# A minibinder along the strands of a spore coat protein U/FanG domain

Our starting design is a 66-residue minibinder that lays its first strand between strands of the target, with its helices alongside. The target is a spore coat protein U/FanG domain-containing protein from unclassified Betaproteobacteria, possibly just one domain of it.

Target: MIRYFTKAAFFVASTFASAAFSASCTVSAPTLNFGSYDPLSFTANDSSTNIVVTCSRTVTTGTENVSYSLSLSAGTGTFSARTMLRGATPLIYNLYTTALRDAASVWGDGTGGSITLSASLRPLNASFSTRTANHALYGRIAPRQDVPVGAYAASVVLTINY

Starting design: MYTARIPLYAPYPPERLREELRRLSGAEQDELLRELEAYLEAAEDEAARELFREQIEVAREVRRER

Predicted complex (target, then binder):
Amino acid sequence: MIRYFTKAAFFVASTFASAAFSASCTVSAPTLNFGSYDPLSFTANDSSTNIVVTCSRTVTTGTENVSYSLSLSAGTGTFSARTMLRGATPLIYNLYTTALRDAASVWGDGTGGSITLSASLRPLNASFSTRTANHALYGRIAPRQDVPVGAYAASVVLTINY
Amino acid sequence: MYTARIPLYAPYPPERLREELRRLSGAEQDELLRELEAYLEAAEDEAARELFREQIEVAREVRRER
């Protein structure tokens, strides 16, 4: 009884990954200005700004549906206690998805007790090749911190995932 | 683009800006000017750029007093 080894046929399984291309999205990177910090004030420094998401079609025919999430890095500090810096001196602040500025709405990357913001756009098509959405970013510097009067600065990275 | 940097600022108190700057050494004033120029370069909207141009102008004026 003779058994031949079958040829090693290289089956190139051409799995065409169905590339569900999302639209091309950009974000505006707004400055959040808290105003000056007075360590003697009993009032928190609350501020807000507006993030604009703009998505455009990547194809010339059909309809594209876009869903995305927005995440923020911690920057300096942690998601529970972000810091602005004046030299080495920290000033504690945070960033929120809602005007309530509560601990459950800390805007981050979904780690460290933070959440991300998810949204969908109305469909992109021949009549609407571009769509925009607005997302408020809420900030708070806690009152009565024992820090020198001065200028404090930070930055965070906004990431859109779509 | 899938990322953007968001600058966050609590600027110097405007009513005390010159007084605070005058308390700095020349080396500290030069470092502050470099910091403000970096903030201006990173700013992505005109309101933020206007803010930092104004502070830079005051800081340069105080620096020239030395």

The binder's strand makes backbone hydrogen bonds with the target's Y152 to I160 stretch on one side, and with its L32 and F34 on the other. Binder I6 rests against target I51, L137 and L158, while binder L8 sits among target L32, F34, Y93, L95 and V156.

Every structure and outcome here is a model's prediction, and none comes from a laboratory. Each variant changes the binder and is compared with the template, the best design up to that point.

## 1. I6Y and L8S

With I6Y and L8S, predicted affinity decreases. The model cannot place this variant reliably, so we reason from the template, where both side chains meet hydrophobic target residues. Tyrosine may crowd position 6, and serine probably leaves a gap at position 8.

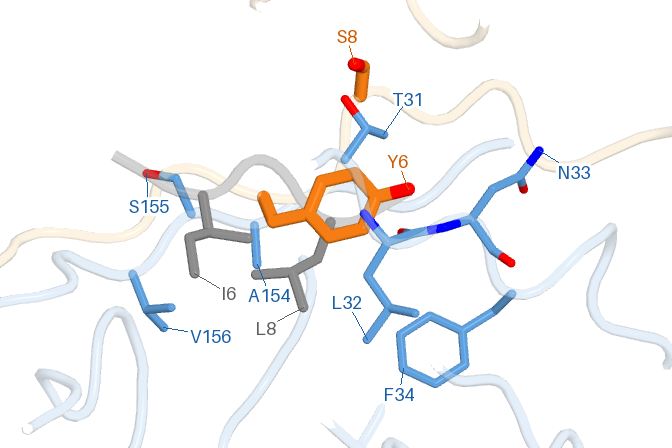
I6Y and L8S laid onto the earlier pose near target L32, F34 and V156, with old side chains gray, new ones orange and target residues blue. In every panel, a dashed line is a polar contact in that particular model; the discussion ignores those that don't recur across predictions.

## 2. Y9R and Y12S

Y9R with Y12S brings a predicted loss, again without a trustworthy pose. In the template, binder Y9 covers target T31 and A153, and binder Y12 lies against target G150 and A151. A charged chain and a small polar group may cover these surfaces less well than rings do.

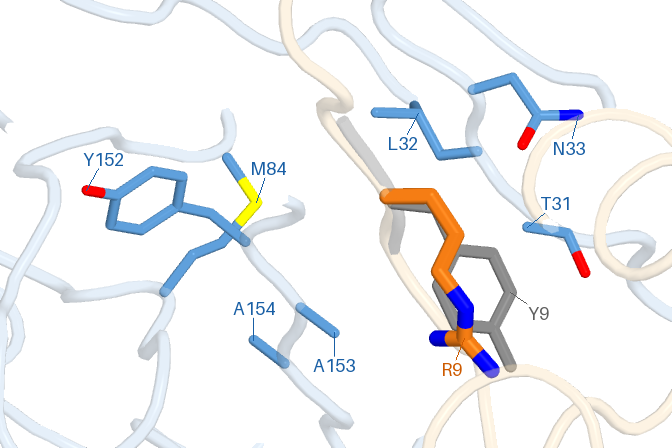
Y9R with target T31, N33 and A153.

## 3. T3P and Y12L

Predicted affinity is lower for T3P with Y12L, and the binder's placement is uncertain. Binder T3 normally touches target V157 and T159. Proline could distort the strand here, though losing the ring at position 12 may also matter.

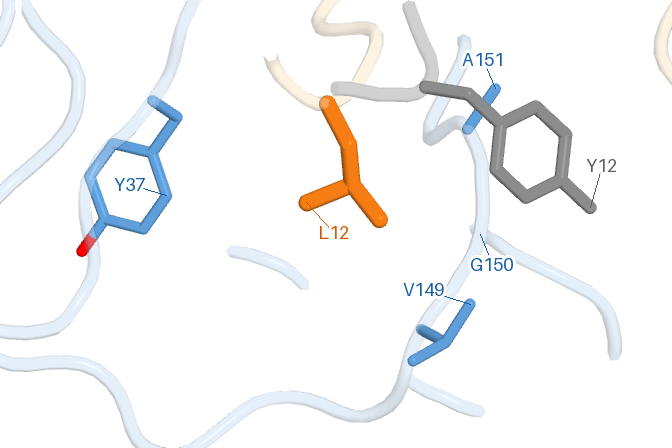
Y12L with target V149, G150 and A151.

## 4. L8F and L51A

Combining L8F and L51A lowers predicted affinity and yields no dependable complex. Binder L51, on the third helix, only grazes target N33, whereas L8 is closely surrounded. A rigid ring may not fit where leucine does.

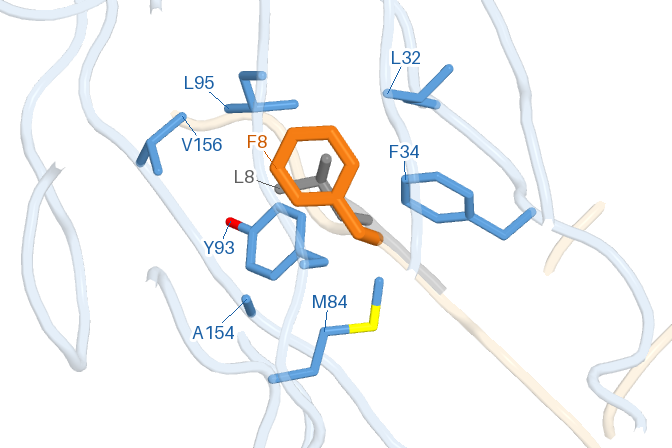
L8F among target L32, F34, Y93 and L95.

## 5. L8F and D45I

When L8F comes with D45I, predicted affinity also decreases, and the pose is unresolved. Isoleucine cannot replace the side-chain hydrogen bond from binder D45 to the backbone of target T31. Still, the recurrence of L8F adds to the suspicion that the ring fits poorly.

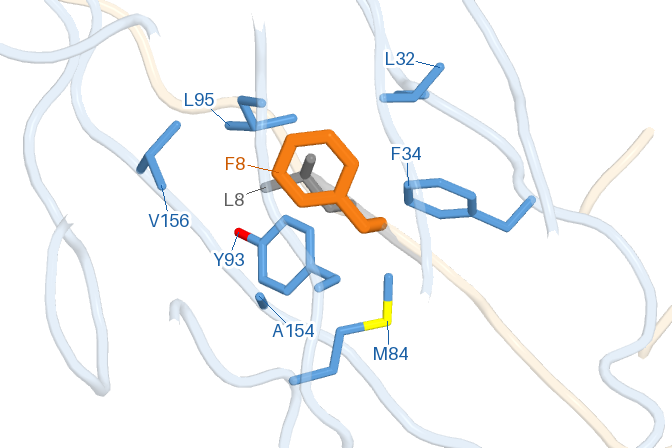
L8F with target F34, M84, Y93 and V156.

## 6. M1T, I6Q and A10W

M1T, I6Q and A10W give a predicted loss, with no reliable arrangement to inspect. Binder M1 has little contact to lose. The likelier causes are a polar amide in I6's hydrophobic site and a bulky tryptophan where binder A10 meets target M84.

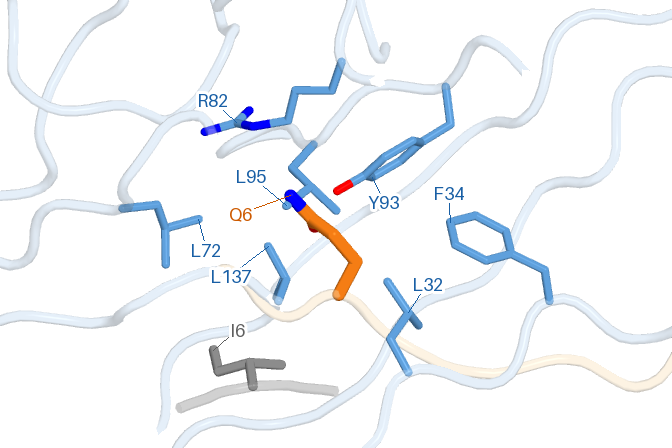
I6Q laid onto the earlier pose near target L72, L95 and L137.

## 7. Y2N and T3N

Y2N with T3N leaves predicted affinity essentially unchanged. Binder N2 keeps the backbone bond to target I160, and N3 still touches target V157 and T159. Elsewhere, binder Y39 gains contact with target R86, while binder D45 and A48 lose theirs with target T31. This end of the strand seems to tolerate polar side chains, and the starting design remains the template.

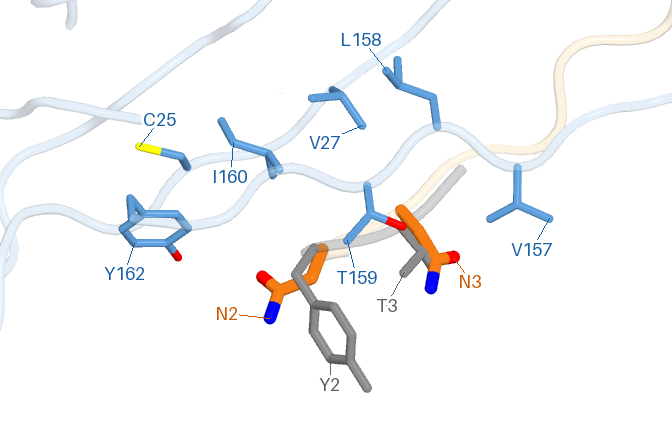
Y2N and T3N with target V157, T159 and I160.

## 8. A4L and P7Q

With A4L and P7Q, predicted affinity increases. Alanine at position 4 offers only a backbone bond to target L158. Leucine keeps it and adds packing against target V27, S28, A29 and L158. Binder Q7 retains the backbone bond to target L32.

The added hydrophobic contact is a plausible explanation, although removing a proline from the strand could help too. Both changes enter the template.

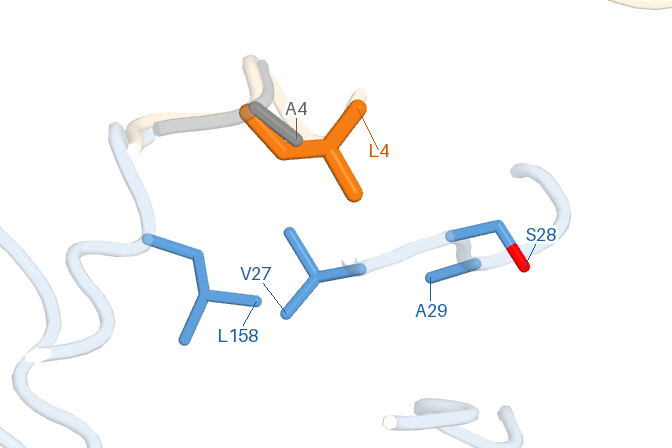
A4L with target V27, S28, A29 and L158.

## 9. M1Q and L51Q

M1Q plus L51Q produces a predicted loss. Binder Q51 forms a hydrogen bond to target N33, and Q1 reaches target V157, but the pose shifts. Binder Y2 now pairs with target L158 instead of I160, and binder T3 leaves target V157 and T159. The slipped pairing may cost more than the new bond provides.

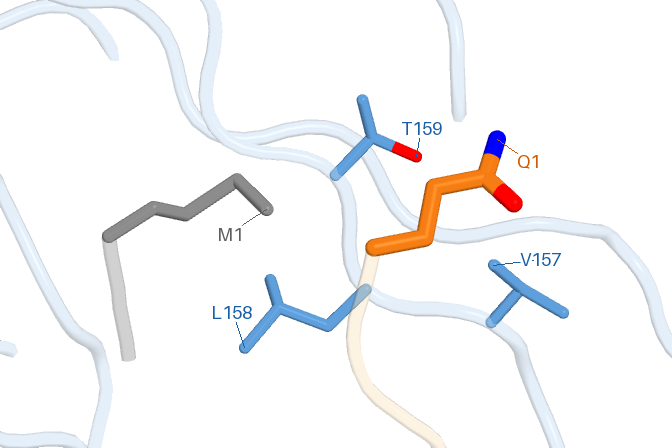
M1Q near target V157 and T159, with the old binder laid onto the new pose.

## 10. L4A, R5T and L32I

Predicted affinity holds about level with L4A, R5T and L32I. Alanine keeps only target A29 from leucine's packing partners. Binder T5 merely brushes target S155 and nearby residues, and binder I32 barely reaches target R86. Binder I6 trades target A29 for P30. These contacts do not explain why the smaller side chain at position 4 goes unpunished. The template stays.

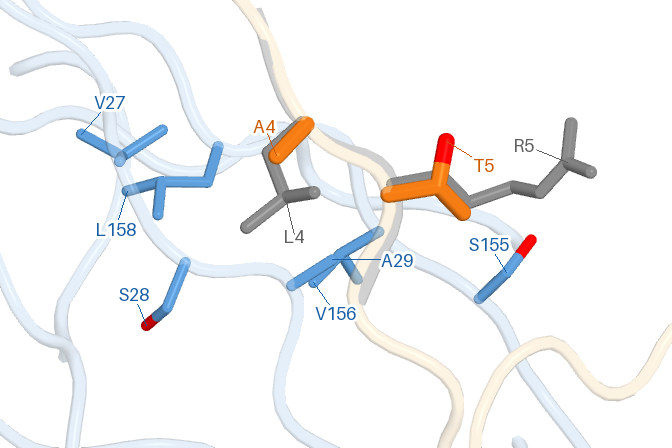
L4A and R5T with target V27, A29, S155 and L158.

## 11. M1Q and Y2N

Pairing M1Q with Y2N gives a predicted gain. Binder N2 gives up tyrosine's packing on target I160, keeps the backbone bond there, and adds a hydrogen bond to the backbone of target C25. Binder Q1 makes only light contact, while binder E35 now meets target R86.

The asparagine may secure the strand's end. However, each change has appeared before in other company without a gain, so neither earns sole credit. Both are carried forward.

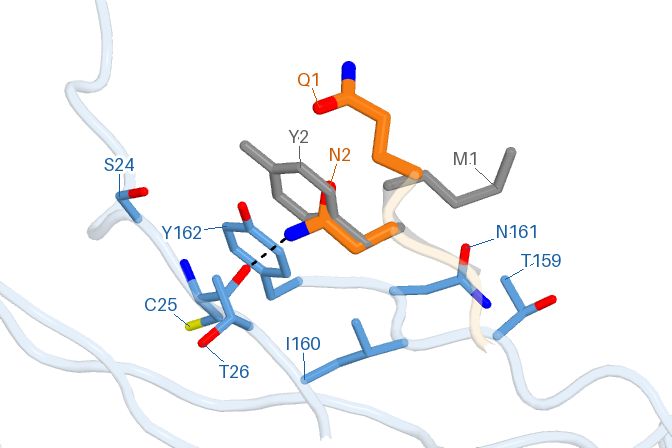
Y2N and M1Q with target C25, T159, I160 and N161.

## 12. R5P, Q7P and Y12W

For R5P, Q7P and Y12W, predicted affinity is lower. Binder W12 reaches target P39 and P148 but leaves G150. Binder P7 keeps its backbone bond, while P5 loosens the contact with target S155. Binder I6 also loses target L137, and binder Y39 loses its bonds to the backbone of target L85 and A151. The prolines may strain the strand enough to offset the larger ring's reach.

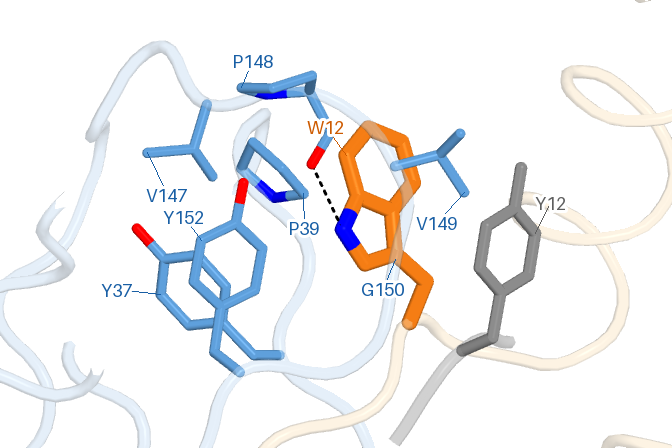
Y12W with target P39, P148, V149 and G150.

## 13. N2S, L8Q and A10S

Predicted affinity decreases sharply with N2S, L8Q and A10S. The strand slides along the target: binder position 2 pairs with target L158 instead of I160, position 8 with Y152 instead of A154, and position 10 with Y37 and G150 instead of Y152. Glutamine leaves leucine's site between target L32, L95 and V156. A hydrophobic side chain at position 8 probably helps hold the strand in register.

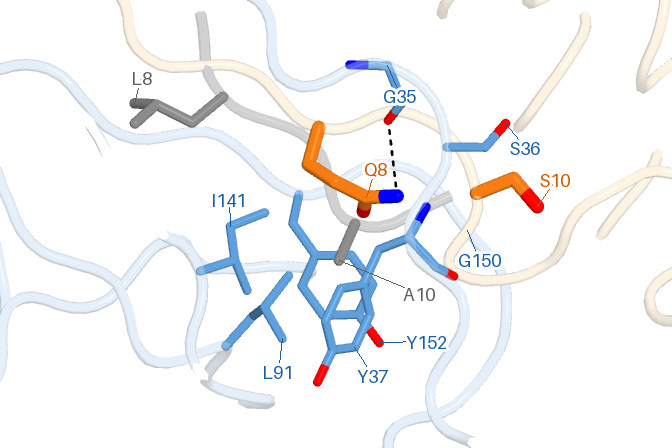
L8Q and A10S near target G35, Y37 and Y152, with the old binder laid onto the new pose.

## 14. L4A and Y12P

L4A with Y12P causes a large predicted loss. Binder position 4 stops packing on target V27, S28 and L158, and position 12 lets go of target V149. Hydrogen bonds from binder Y39 and D45 to the target backbone also disappear. Thinning the contacts at both ends of the strand may be what costs so much.

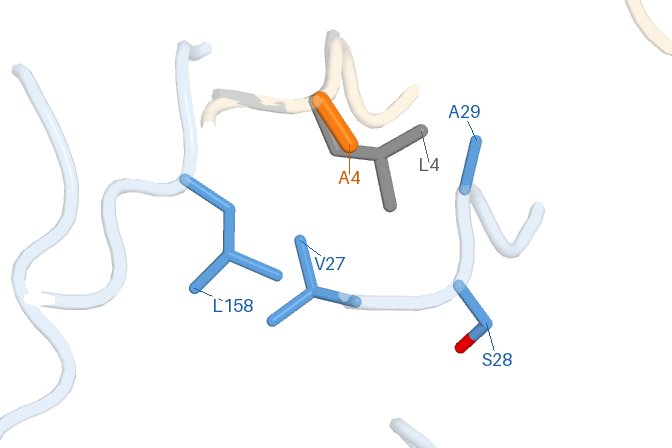
L4A with target V27, S28, A29 and L158.

## 15. L4F, Y12M and Y39F

Predicted affinity is much lower with L4F, Y12M and Y39F. Binder F4 lies on target T26 and V27, away from leucine's packing on A29 and L158, and neighbouring I6 loses target A29 and I51. Binder M12 keeps only target G150. Without its hydroxyl, F39 cannot bond to the backbone of target L85 or A151. The ring at position 4 may fit badly, but the effects cannot be separated.

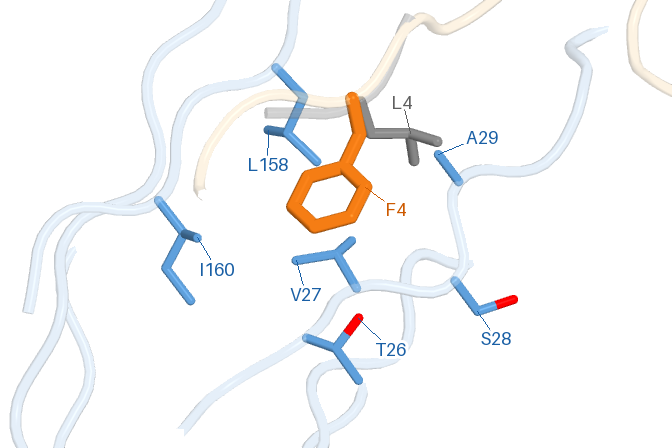
L4F with target T26, V27, A29 and L158.

## 16. Y12P and L51Q

Y12P together with L51Q decreases predicted affinity. Binder P12 still touches target V149 and G150, and Q51 bonds to target N33. However, binder P13 loses target V149, and binder E35 loses its salt bridge with target R86. A second consecutive proline before P13 may reshape the loop unfavourably.

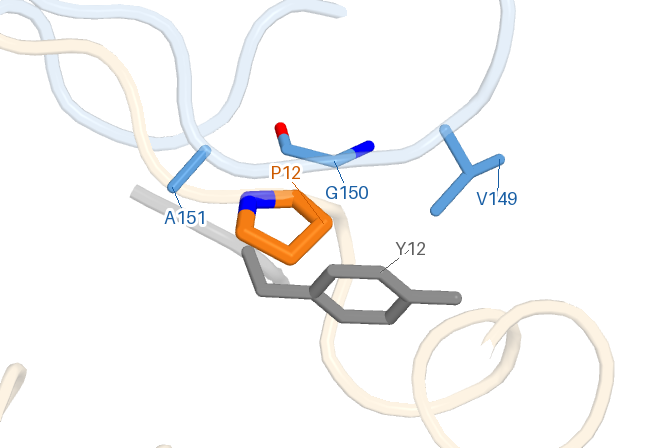
Y12P with target V149, G150 and A151.

## 17. L4A and L51Q

A predicted loss follows L4A with L51Q. Alanine again gives up most of leucine's packing, and binder D45 loses its hydrogen bonds to target T31. Binder Q51 bonds to target N33, as in variants 9 and 16, yet that bond has not accompanied a gain in any of them.

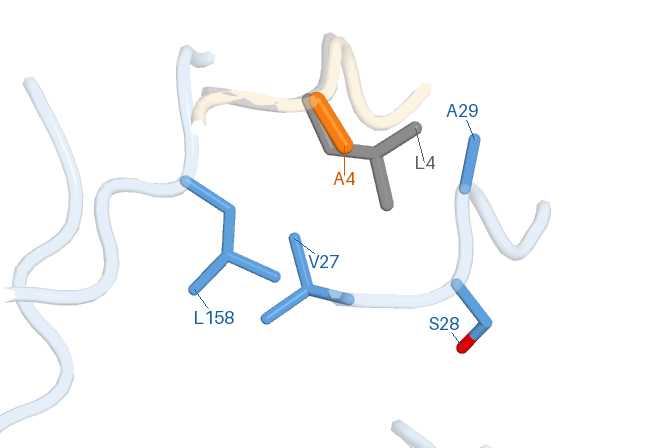
L4A beside target V27, A29 and L158.

## 18. N2Y, L4A and Y12P

With N2Y, L4A and Y12P, predicted affinity drops steeply. Binder Y2 packs on target T26, V27 and I160 but lacks asparagine's bond to target C25. Binder A4 packs only on target A29, and P12 trades target V149 for A151. The result resembles variant 14, suggesting that the tyrosine cannot make up for the other two changes.

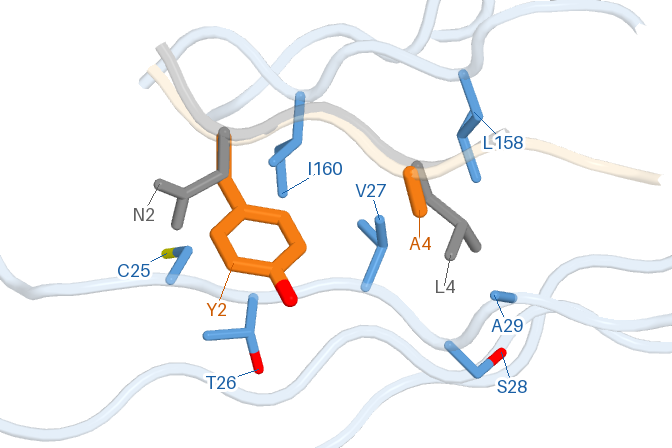
N2Y and L4A with target C25, T26, V27 and I160.

## 19. L8M, Y9F and Y39L

L8M, Y9F and Y39L deliver a large predicted gain. Binder M8 keeps most of leucine's hydrophobic partners and also reaches target M84 and Y93. Binder F9 preserves tyrosine's packing on target T31 and A153, along with its backbone bonds. Binder L39 gives up tyrosine's hydrogen bonds and only skims target A151 and A153, while binder P11 gains a backbone hydrogen bond to target S36.

Flexible methionine may fill the pocket better than leucine or rigid phenylalanine, though no variant isolates it. All three changes are kept.

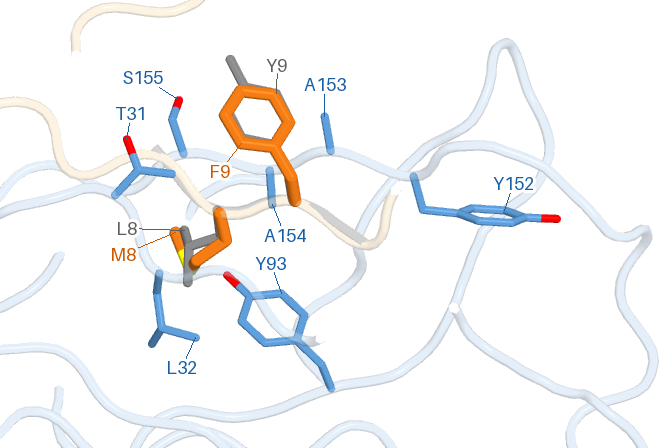
L8M and Y9F with target T31, L32, Y93 and A153.

## What this target wants from a binder

Variant 19 is the best design overall, carrying M1Q, Y2N, A4L, P7Q, L8M, Y9F and Y39L. Its interface is modelled with confidence, and its predicted affinity is far higher than the starting design's.

Final design: QNTLRIQMFAPYPPERLREELRRLSGAEQDELLRELEALLEAAEDEAARELFREQIEVAREVRRER

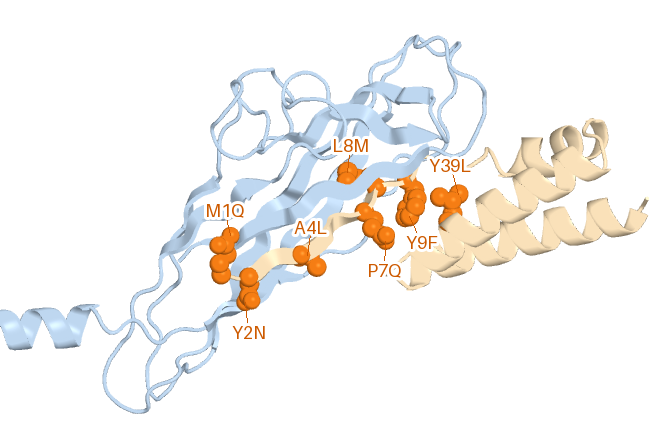
The final complex, with the target pale blue, the binder pale orange and side chains that differ from the start as orange spheres.

The predictions favor a binder strand paired in register with the target on both sides. Binder positions 4, 6 and 8 carry the hydrophobic packing and appear to suit aliphatic side chains: leucine, isoleucine and methionine, respectively. Alanine at 4 is tolerated in one combination but otherwise accompanies losses.

Around that core, the favored binder has asparagine at 2 to reach the target backbone, an aromatic ring at 9, a small residue at 10 and tyrosine at 12. Binder E35 and D45 add polar contacts with target R86 and T31, while the hydrogen bonds from position 39 appear dispensable.

The predictions argue against rings at binder positions 4, 6 and 8, polar side chains at 6 and 8, prolines within the strand, replacing Y12, and glutamine at 51. Because every variant combines changes, these preferences are inferred from patterns across the variants.